# Substitutions in an antibody Fv against LYR motif-containing protein 2

The surface covered on this land plant target, LYR motif-containing protein 2, was largely helical. It ran from the N-terminus along a stretch of hydrophobic and basic side chains to a neighboring helix. All structures and binding changes described here were computed, not measured.

Target sequence: MDLQGFLLRARVLKLYRQALRAARKAPHDSRAELKQVIRQEMETNRDCKDRQKIRFLISEGTERLKGLTEMLGMQGHC

Starting antibody Fv: VH: EVQLQQSGPELVKPGASVKISCKASGYTLAGSLINWVKQSHGKSLEWIGDIYPDNGKTSYNQKFKARATLTVDKSSSTAYMELRSLTSEDSAVYYCVKLWVDFDELGIFAVWGTGTTVTVSS VL: DIVMTQSPASLAVSLGQRATISCRASKSLEDNGNVDLHWYQQKPGQPPKLLIYLVDYLQSGVPVRFSGSGSGTDFTLNIHPVEEEDVATYYCQHLNEYSITFGSGTKLEIK

Co-folded model of the target and the binder:
Amino acid sequence: MDLQGFLLRARVLKLYRQALRAARKAPHDSRAELKQVIRQEMETNRDCKDRQKIRFLISEGTERLKGLTEMLGMQGHC
Amino acid sequence: EVQLQQSGPELVKPGASVKISCKASGYTLAGSLINWVKQSHGKSLEWIGDIYPDNGKTSYNQKFKARATLTVDKSSSTAYMELRSLTSEDSAVYYCVKLWVDFDELGIFAVWGTGTTVTVSS
Amino acid sequence: DIVMTQSPASLAVSLGQRATISCRASKSLEDNGNVDLHWYQQKPGQPPKLLIYLVDYLQSGVPVRFSGSGSGTDFTLNIHPVEEEDVATYYCQHLNEYSITFGSGTKLEIK
């Protein structure tokens, strides 16, 4: 790992924290499950060292988060 | 608690070299980026370079690349910075900085060493 | 390449008031929607300490009276209310794939 690797990990951390924040806005009945899904995704990928795969996962995760945030915003504000 | 203990002050002549140590106590250096930073008289901070202890991979600020060498001794959890061909402009406090992302604590962490004062005098 | 200029170079603020510290970059720090910009506090005689990372995330143990904001080339550290223990020099820092760059520093004093 080097400076680039640190930056990629920082972006993954930011994405993970944003996803957890979005999950807090979910309906009470689904919050725990949604948080568990997000954690499992993070744990599956936390030790990935392939930078191209990490970049792809960040790009895909960013689009998923954008969609989730829009959906949860329409459901109201928990 | 992570602590980075640096070697003591250095008084050296122009043209000499200095090698500064940075030892982690209670923790390993593995899994983090070890940075070296220069601070002149409590003023601006300048990045010298970094090393990833696990594989020894380094990168350097172009200003220092010809004169600086970063190394790690994994067995002693000690990082080193050697700076060669010293001039009076190299008189400063030098810091090691352990920088990492922690997914269990959900944060970015930066722990700075105690600092090593280098004085270059003729 | 990137130069980071802080303003003011020093400021004096009364206890309980707001301190506002600016960090301006010579070019945009945006990288695919991410900004790797951090803030450090250095009290006299001590090494720097991380306050805020990724523009606006508070480091563990840092009081909520510290906050960060900004985008593009302009970033701000706010301290409200200012307390006696906040006497320090504050630095912004940017990282990219090739380098780490620090701001020029801002010294905060109590008047």

Binder residues carry H: (heavy) or L: (light), target residues have no prefix, and numbering is sequential along each chain. Each mutant was made from the working design, the best up to that point, and compared with it.

## H:L99F

H:L99, in CDR-H3, rested against F6. The binding prediction for H:L99F was no change, and leucine stayed. Phenylalanine met the same ring, suggesting that either hydrophobic side chain could cover it.

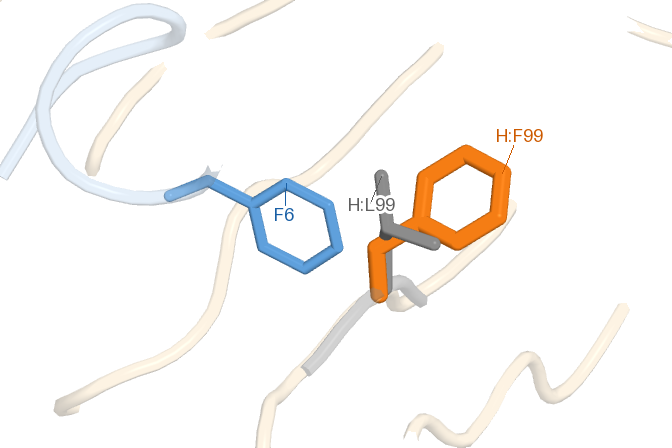
H:L99F beside F6, with the old side chain gray, the new one orange and target residues blue. In every panel, a dashed line is a polar contact in that particular model; the description keeps to bonds found in a majority of the models.

## H:D54E + H:D104P + L:Y98T

H:D54 had no steady contact, H:D104 formed a salt bridge with R46 near E43, and L:Y98 grazed L3. With these substitutions, predicted binding fell sharply. The mutant could not be placed reliably. Proline may have distorted CDR-H3, but its effect was not isolated.

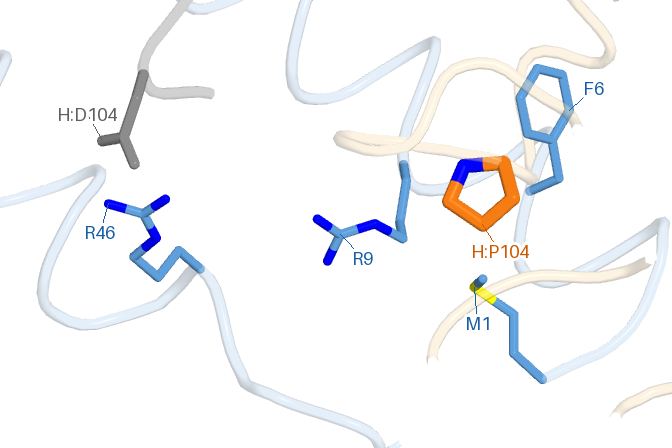
H:D104P with M1, F6, R9 and R46, the mutant overlaid on the earlier pose.

## H:D50V + H:G107P + L:S99K

H:D50 and L:S99 brushed L3, and H:G107 brushed L13. The substitutions left the Fv a far weaker predicted binder, without a dependable pose. Such marginal contacts did not explain the loss, though proline in place of flexible glycine could have strained the loop.

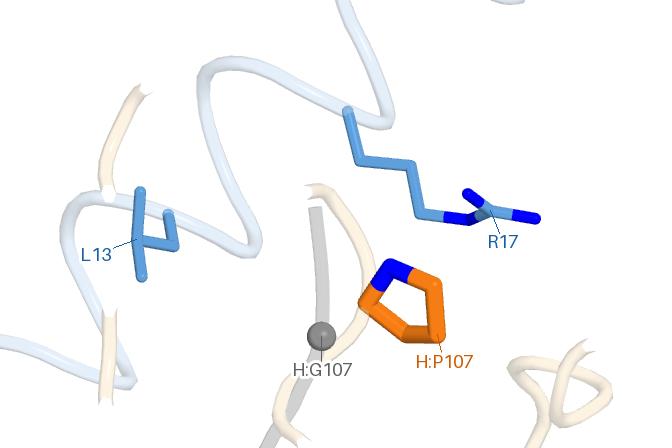
H:G107P near L13 and R17.

## H:D104G

H:D104 paired with R46 but also lay close to the like-charged E43. The predicted advantage went to H:D104G, which became the working design. Glycine only skimmed R39, E43 and R46. Elsewhere, H:V101 gained a backbone hydrogen bond to R9 and H:Y52 bonded to the M1 backbone, while L:D31 lost its salt bridge to R11. Relief of repulsion, or a freer backbone, probably outweighed the lost ion pairs.

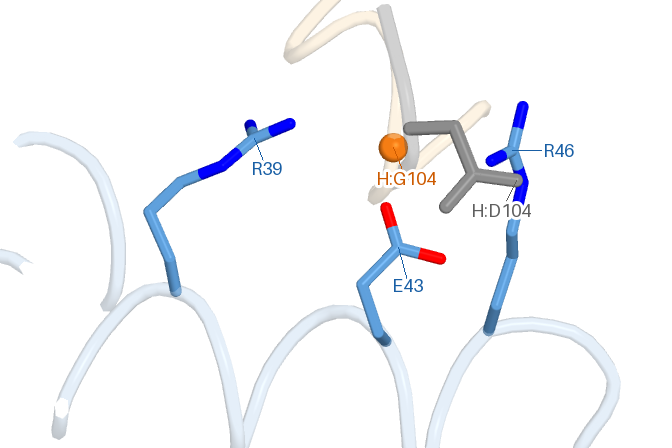
H:D104G with R39, E43 and R46, the old binder overlaid on the new pose.

## L:Y53L

The framework residue L:Y53 lay against L13 and hydrogen-bonded to R17. The predicted result for L:Y53L was a loss. Leucine made no steady contact, and H:Y52 lost its bond to M1. Salt bridges gained at R11 apparently did not compensate for removing a polar partner of R17.

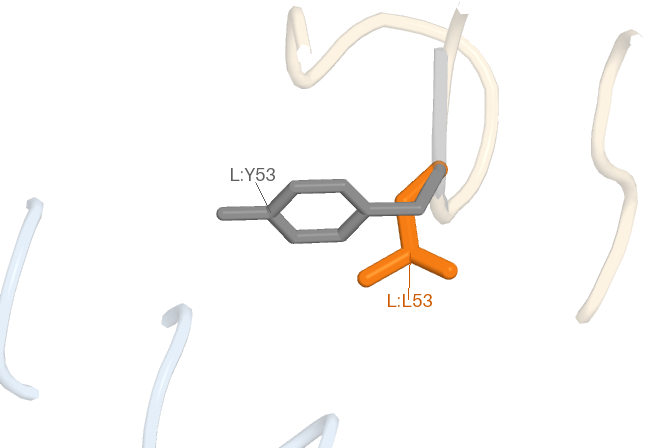
L:Y53L, the old binder overlaid on the new pose, with no target residue near enough to draw.

## L:Y53Q

The same tyrosine, touching L13 and R17, was next replaced by glutamine. Predicted binding rose, and L:Y53Q was carried forward. The amide kept the hydrogen bond to R17 while giving up L13, suggesting that this position needed a hydrogen-bond acceptor more than a ring.

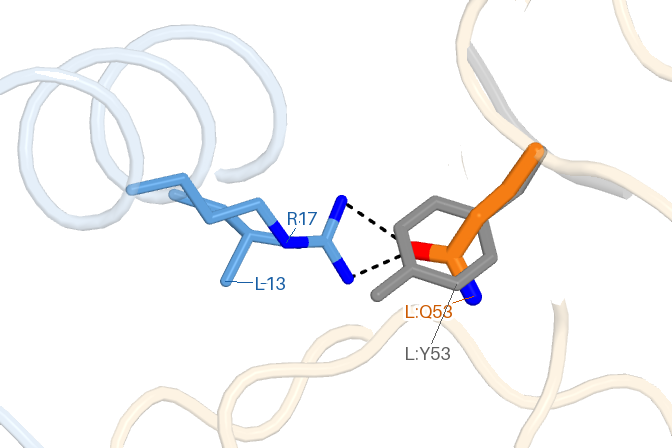
L:Y53Q with L13 and R17.

## H:L33F

H:L33, in CDR-H1, sat against D2 and L3. H:L33F made the Fv a much weaker predicted binder, and no trustworthy pose emerged. The larger ring may not have fitted among its existing neighbors, which included H:Y52.

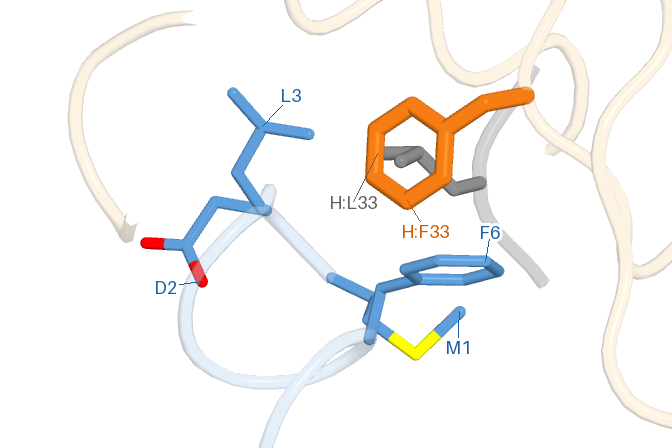
H:L33F with M1, D2, L3 and F6.

## L:N32D

L:N32, in CDR-L1, made glancing contact with R11. L:N32D and the working design tied in predicted binding, so asparagine remained. Aspartate was equally peripheral and formed no salt bridge, which probably explained why the added charge brought nothing.

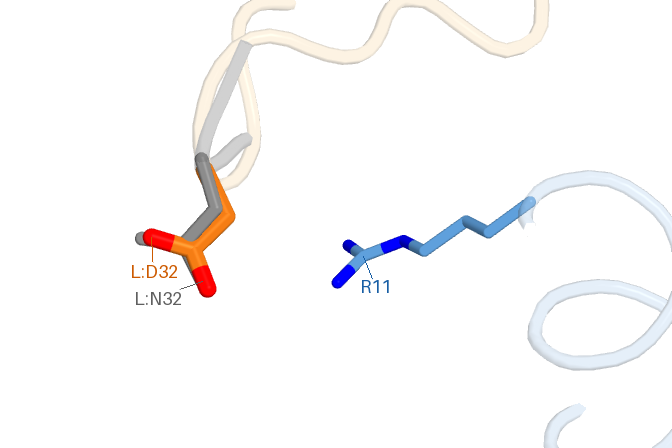
L:N32D near R11.

## H:F103Y

H:F103 nestled among R9, V12, L13, Y16, N45 and R46. The binding prediction for H:F103Y was a loss. Tyrosine kept those neighbors and added a hydrogen bond to the R9 backbone, but H:L106 lost M42. Fitting a hydroxyl into this snug site may have cost more than the bond returned.

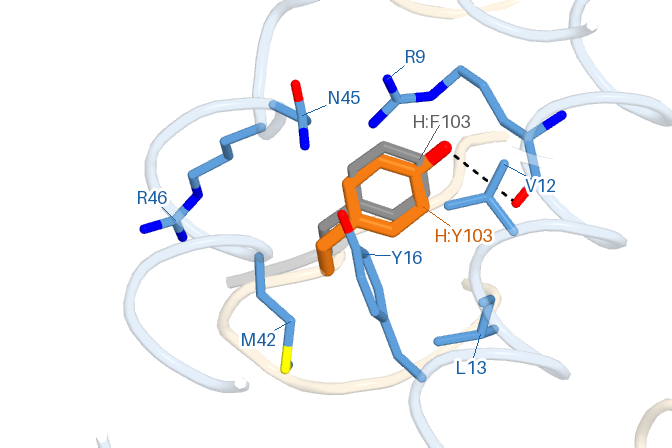
H:F103Y among R9, V12, L13, Y16, M42, N45 and R46.

## H:L106I

H:L106 contacted L13, R17, L20 and M42, and its backbone hydrogen-bonded to R17. With H:L106I, predicted binding dropped steeply. Isoleucine retained the backbone bond and L13 and met Y16, but lost its packing with R17, L20 and M42. Branching closer to the backbone likely gave it the wrong shape for this patch.

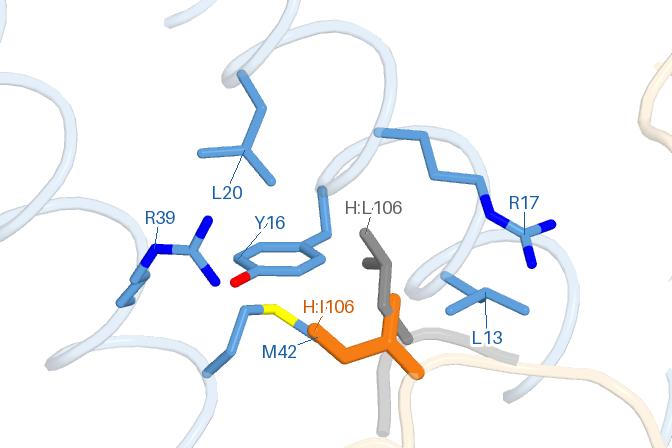
H:L106I with L13, Y16, R17, L20, R39 and M42.

## H:F103W

H:F103, lodged between the R9 and R46 helices, was changed to tryptophan. This left a far weaker predicted binder. The indole touched L13, Y16, M42 and R46 but not R9, V12 or N45. The bond from H:V101 to R9 and a salt bridge from H:D102 to R46 also disappeared, suggesting that the larger ring displaced the loop.

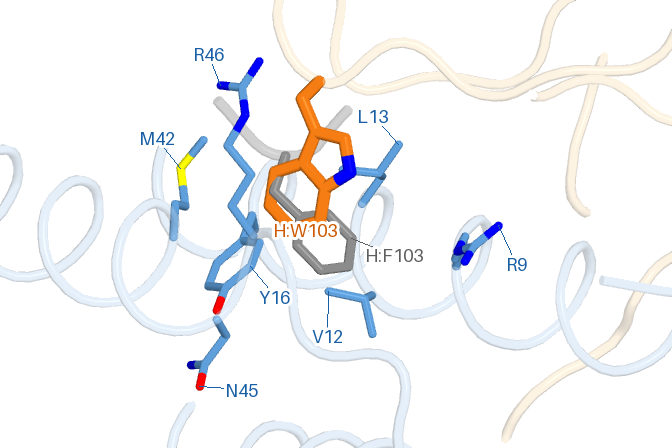
H:F103W among R9, V12, L13, Y16, M42, N45 and R46.

## H:S32F + H:L33F + H:Y52D

H:S32 had no steady contact, H:L33 touched D2 and L3, and H:Y52 lay against M1 and D2, bonding to the M1 backbone. The prediction favored the mutant, which became the working design. H:F33 added contact with F6 and a backbone-to-backbone hydrogen bond with M1. H:D52 preserved the tyrosine's contacts, and H:F32 grazed M1. Since H:L33F alone had fared badly, the smaller H:D52 may have made room for it, but no substitution could be credited separately.

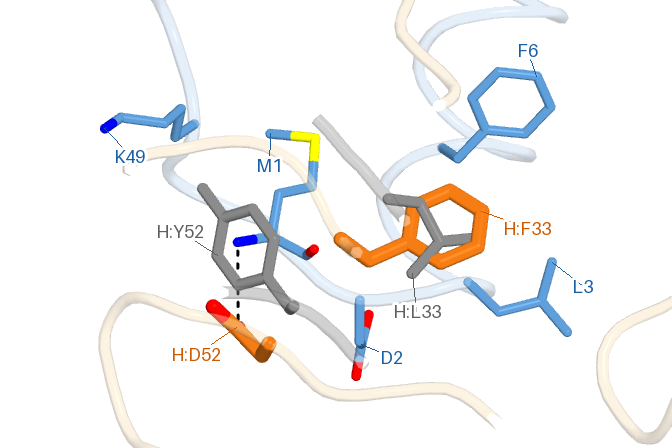
H:L33F and H:Y52D with M1, D2, L3, F6 and K49.

## H:F33Y + H:W100M + H:F103I

H:F33 held the N-terminus, H:W100 skimmed F6, and H:F103 filled its site between the helices. The predicted result was a large loss. H:Y33 lacked the backbone bond to M1, H:M100 remained peripheral, and H:I103 no longer reached R9 or N45. H:D54 also lost a salt bridge to K49. Any of these changes could have contributed.

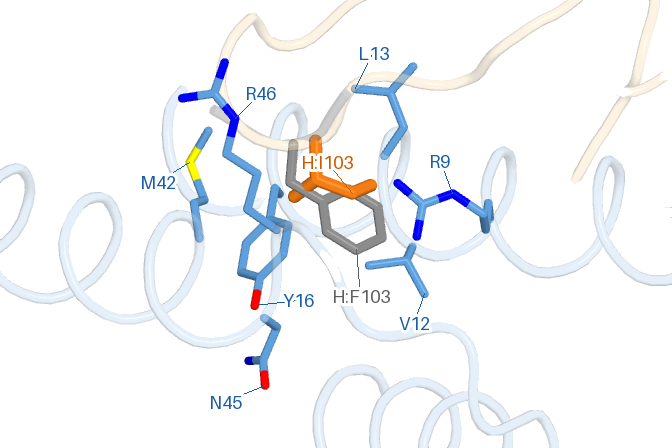
H:F103I among R9, V12, L13, Y16, M42, N45 and R46.

## L:E97Q

L:E97, in CDR-L3, lightly touched L3, Q4 and L7. With L:E97Q, predicted binding stayed level, and glutamate was kept. Glutamine hydrogen-bonded to Q4, but a bond at the edge of the interface may offer little over one to water.

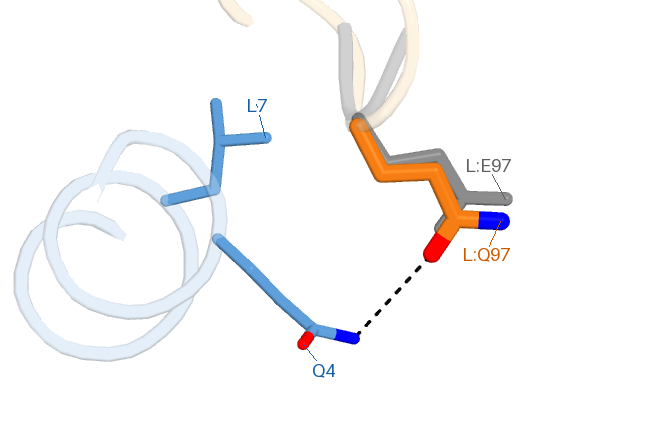
L:E97Q near Q4 and L7.

## H:D52M + H:F103M + L:Y57R

H:D52 bonded to the M1 backbone, H:F103 lay between the helices, and L:Y57 rested on R17. The substitutions made a much poorer predicted binder with no reliable pose. Losing a polar group, losing a ring and placing a positive charge near R17 were all plausible causes.

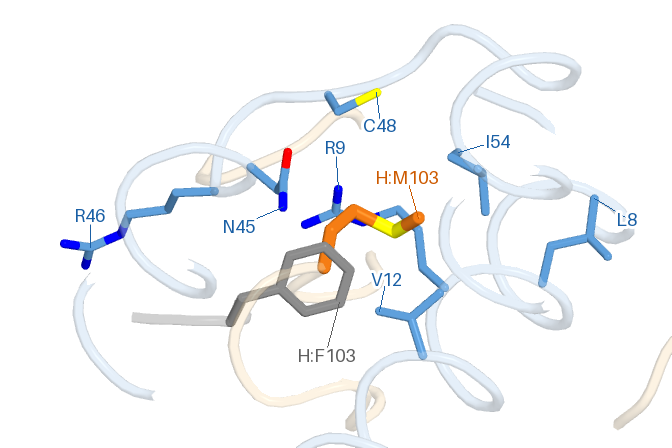
H:F103M with L8, R9, V12, N45, R46, C48 and I54, the mutant overlaid on the earlier pose.

## H:G104E + L:N34D + L:Y57F

H:G104 skimmed R39, E43 and R46, L:N34 touched R11, and L:Y57 touched R17. The working design held a large predicted advantage. L:D34 formed salt bridges with R11 and K14, and L:F57 kept R17, but H:E104 only brushed R46. H:V101 lost its bond to R9, and H:D102 and H:D54 lost their salt bridges. Returning an acid to H:104 may have unsettled CDR-H3, though this was not tested alone.

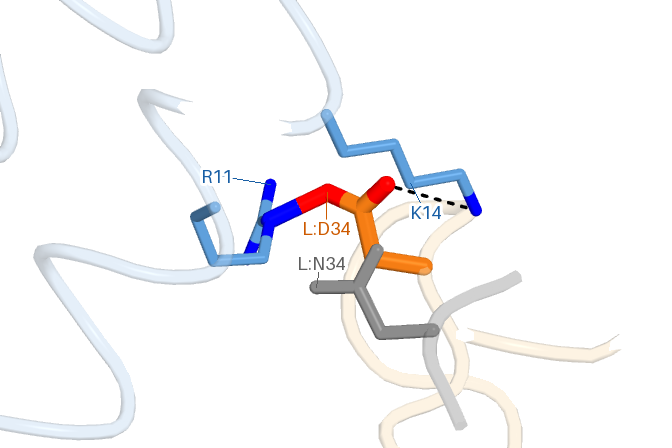
L:N34D with R11 and K14.

## L:Q53L

L:Q53 hydrogen-bonded to R17. The binding prediction for L:Q53L was a large loss. Leucine again found no steady contact, and the backbone bonds from H:F33 to M1 and H:V101 to R9 vanished. The link to R17 seemed to help position the whole Fv.

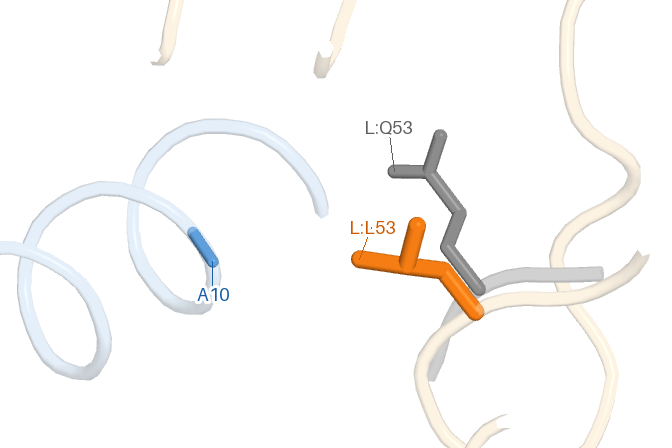
L:Q53L near A10, the old binder overlaid on the new pose.

## H:F33A

H:F33 lay against D2, L3 and F6 and bonded through its backbone to M1. With H:F33A, predicted binding stayed about level, and phenylalanine was retained. Alanine lost the side-chain packing but kept the backbone bond, while H:W47 picked up L3. In this setting the backbone apparently mattered more than the ring.

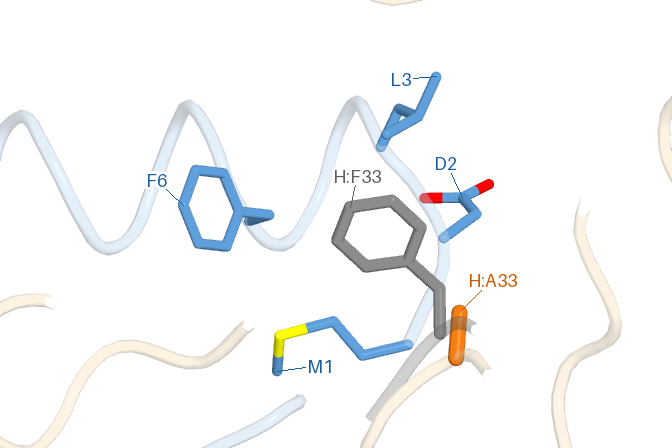
H:F33A with M1, D2, L3 and F6.

## The resulting design

The best design carried H:S32F + H:L33F + H:Y52D + H:D104G + L:Y53Q. It was predicted to bind far better than the starting Fv, with a confidently modelled interface.

Final sequence: VH: EVQLQQSGPELVKPGASVKISCKASGYTLAGFFINWVKQSHGKSLEWIGDIDPDNGKTSYNQKFKARATLTVDKSSSTAYMELRSLTSEDSAVYYCVKLWVDFGELGIFAVWGTGTTVTVSS VL: DIVMTQSPASLAVSLGQRATISCRASKSLEDNGNVDLHWYQQKPGQPPKLLIQLVDYLQSGVPVRFSGSGSGTDFTLNIHPVEEEDVATYYCQHLNEYSITFGSGTKLEIK

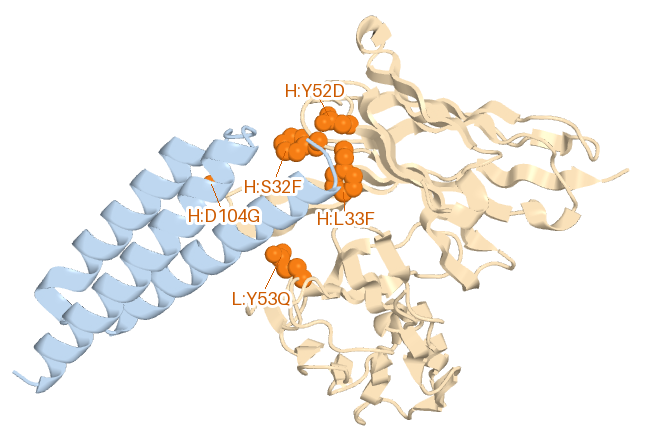
The final complex, with the target pale blue, the binder pale orange and side chains that differ from the start as orange spheres.

## What the target favored

The predictions favored closely fitted hydrophobic side chains in CDR-H3: phenylalanine at H:103, amid V12, L13, Y16 and M42, and leucine at H:106, reaching L20 and M42. H:V101 and H:I108 covered F6 and L13, and H:99 accepted leucine or phenylalanine.

Around this core, they favored a hydrogen-bond acceptor for R17 at L:53, preferably glutamine, and glycine at H:104. The N-terminal M1 was held through its backbone by H:G31, H:F33 and H:D52, with the ring at H:33 dispensable. Salt bridges joined H:D102 and H:E105 to R46, and H:D54 to K49.

The predictions argued against enlarging H:103, isoleucine at H:106, leucine at L:53, an acid at H:104 near E43, and enlarging H:33 without changing its neighbors. Both mutants with a proline in CDR-H3 fared badly, though each carried other substitutions. Extra polar contacts at the rim brought no evident predicted gain.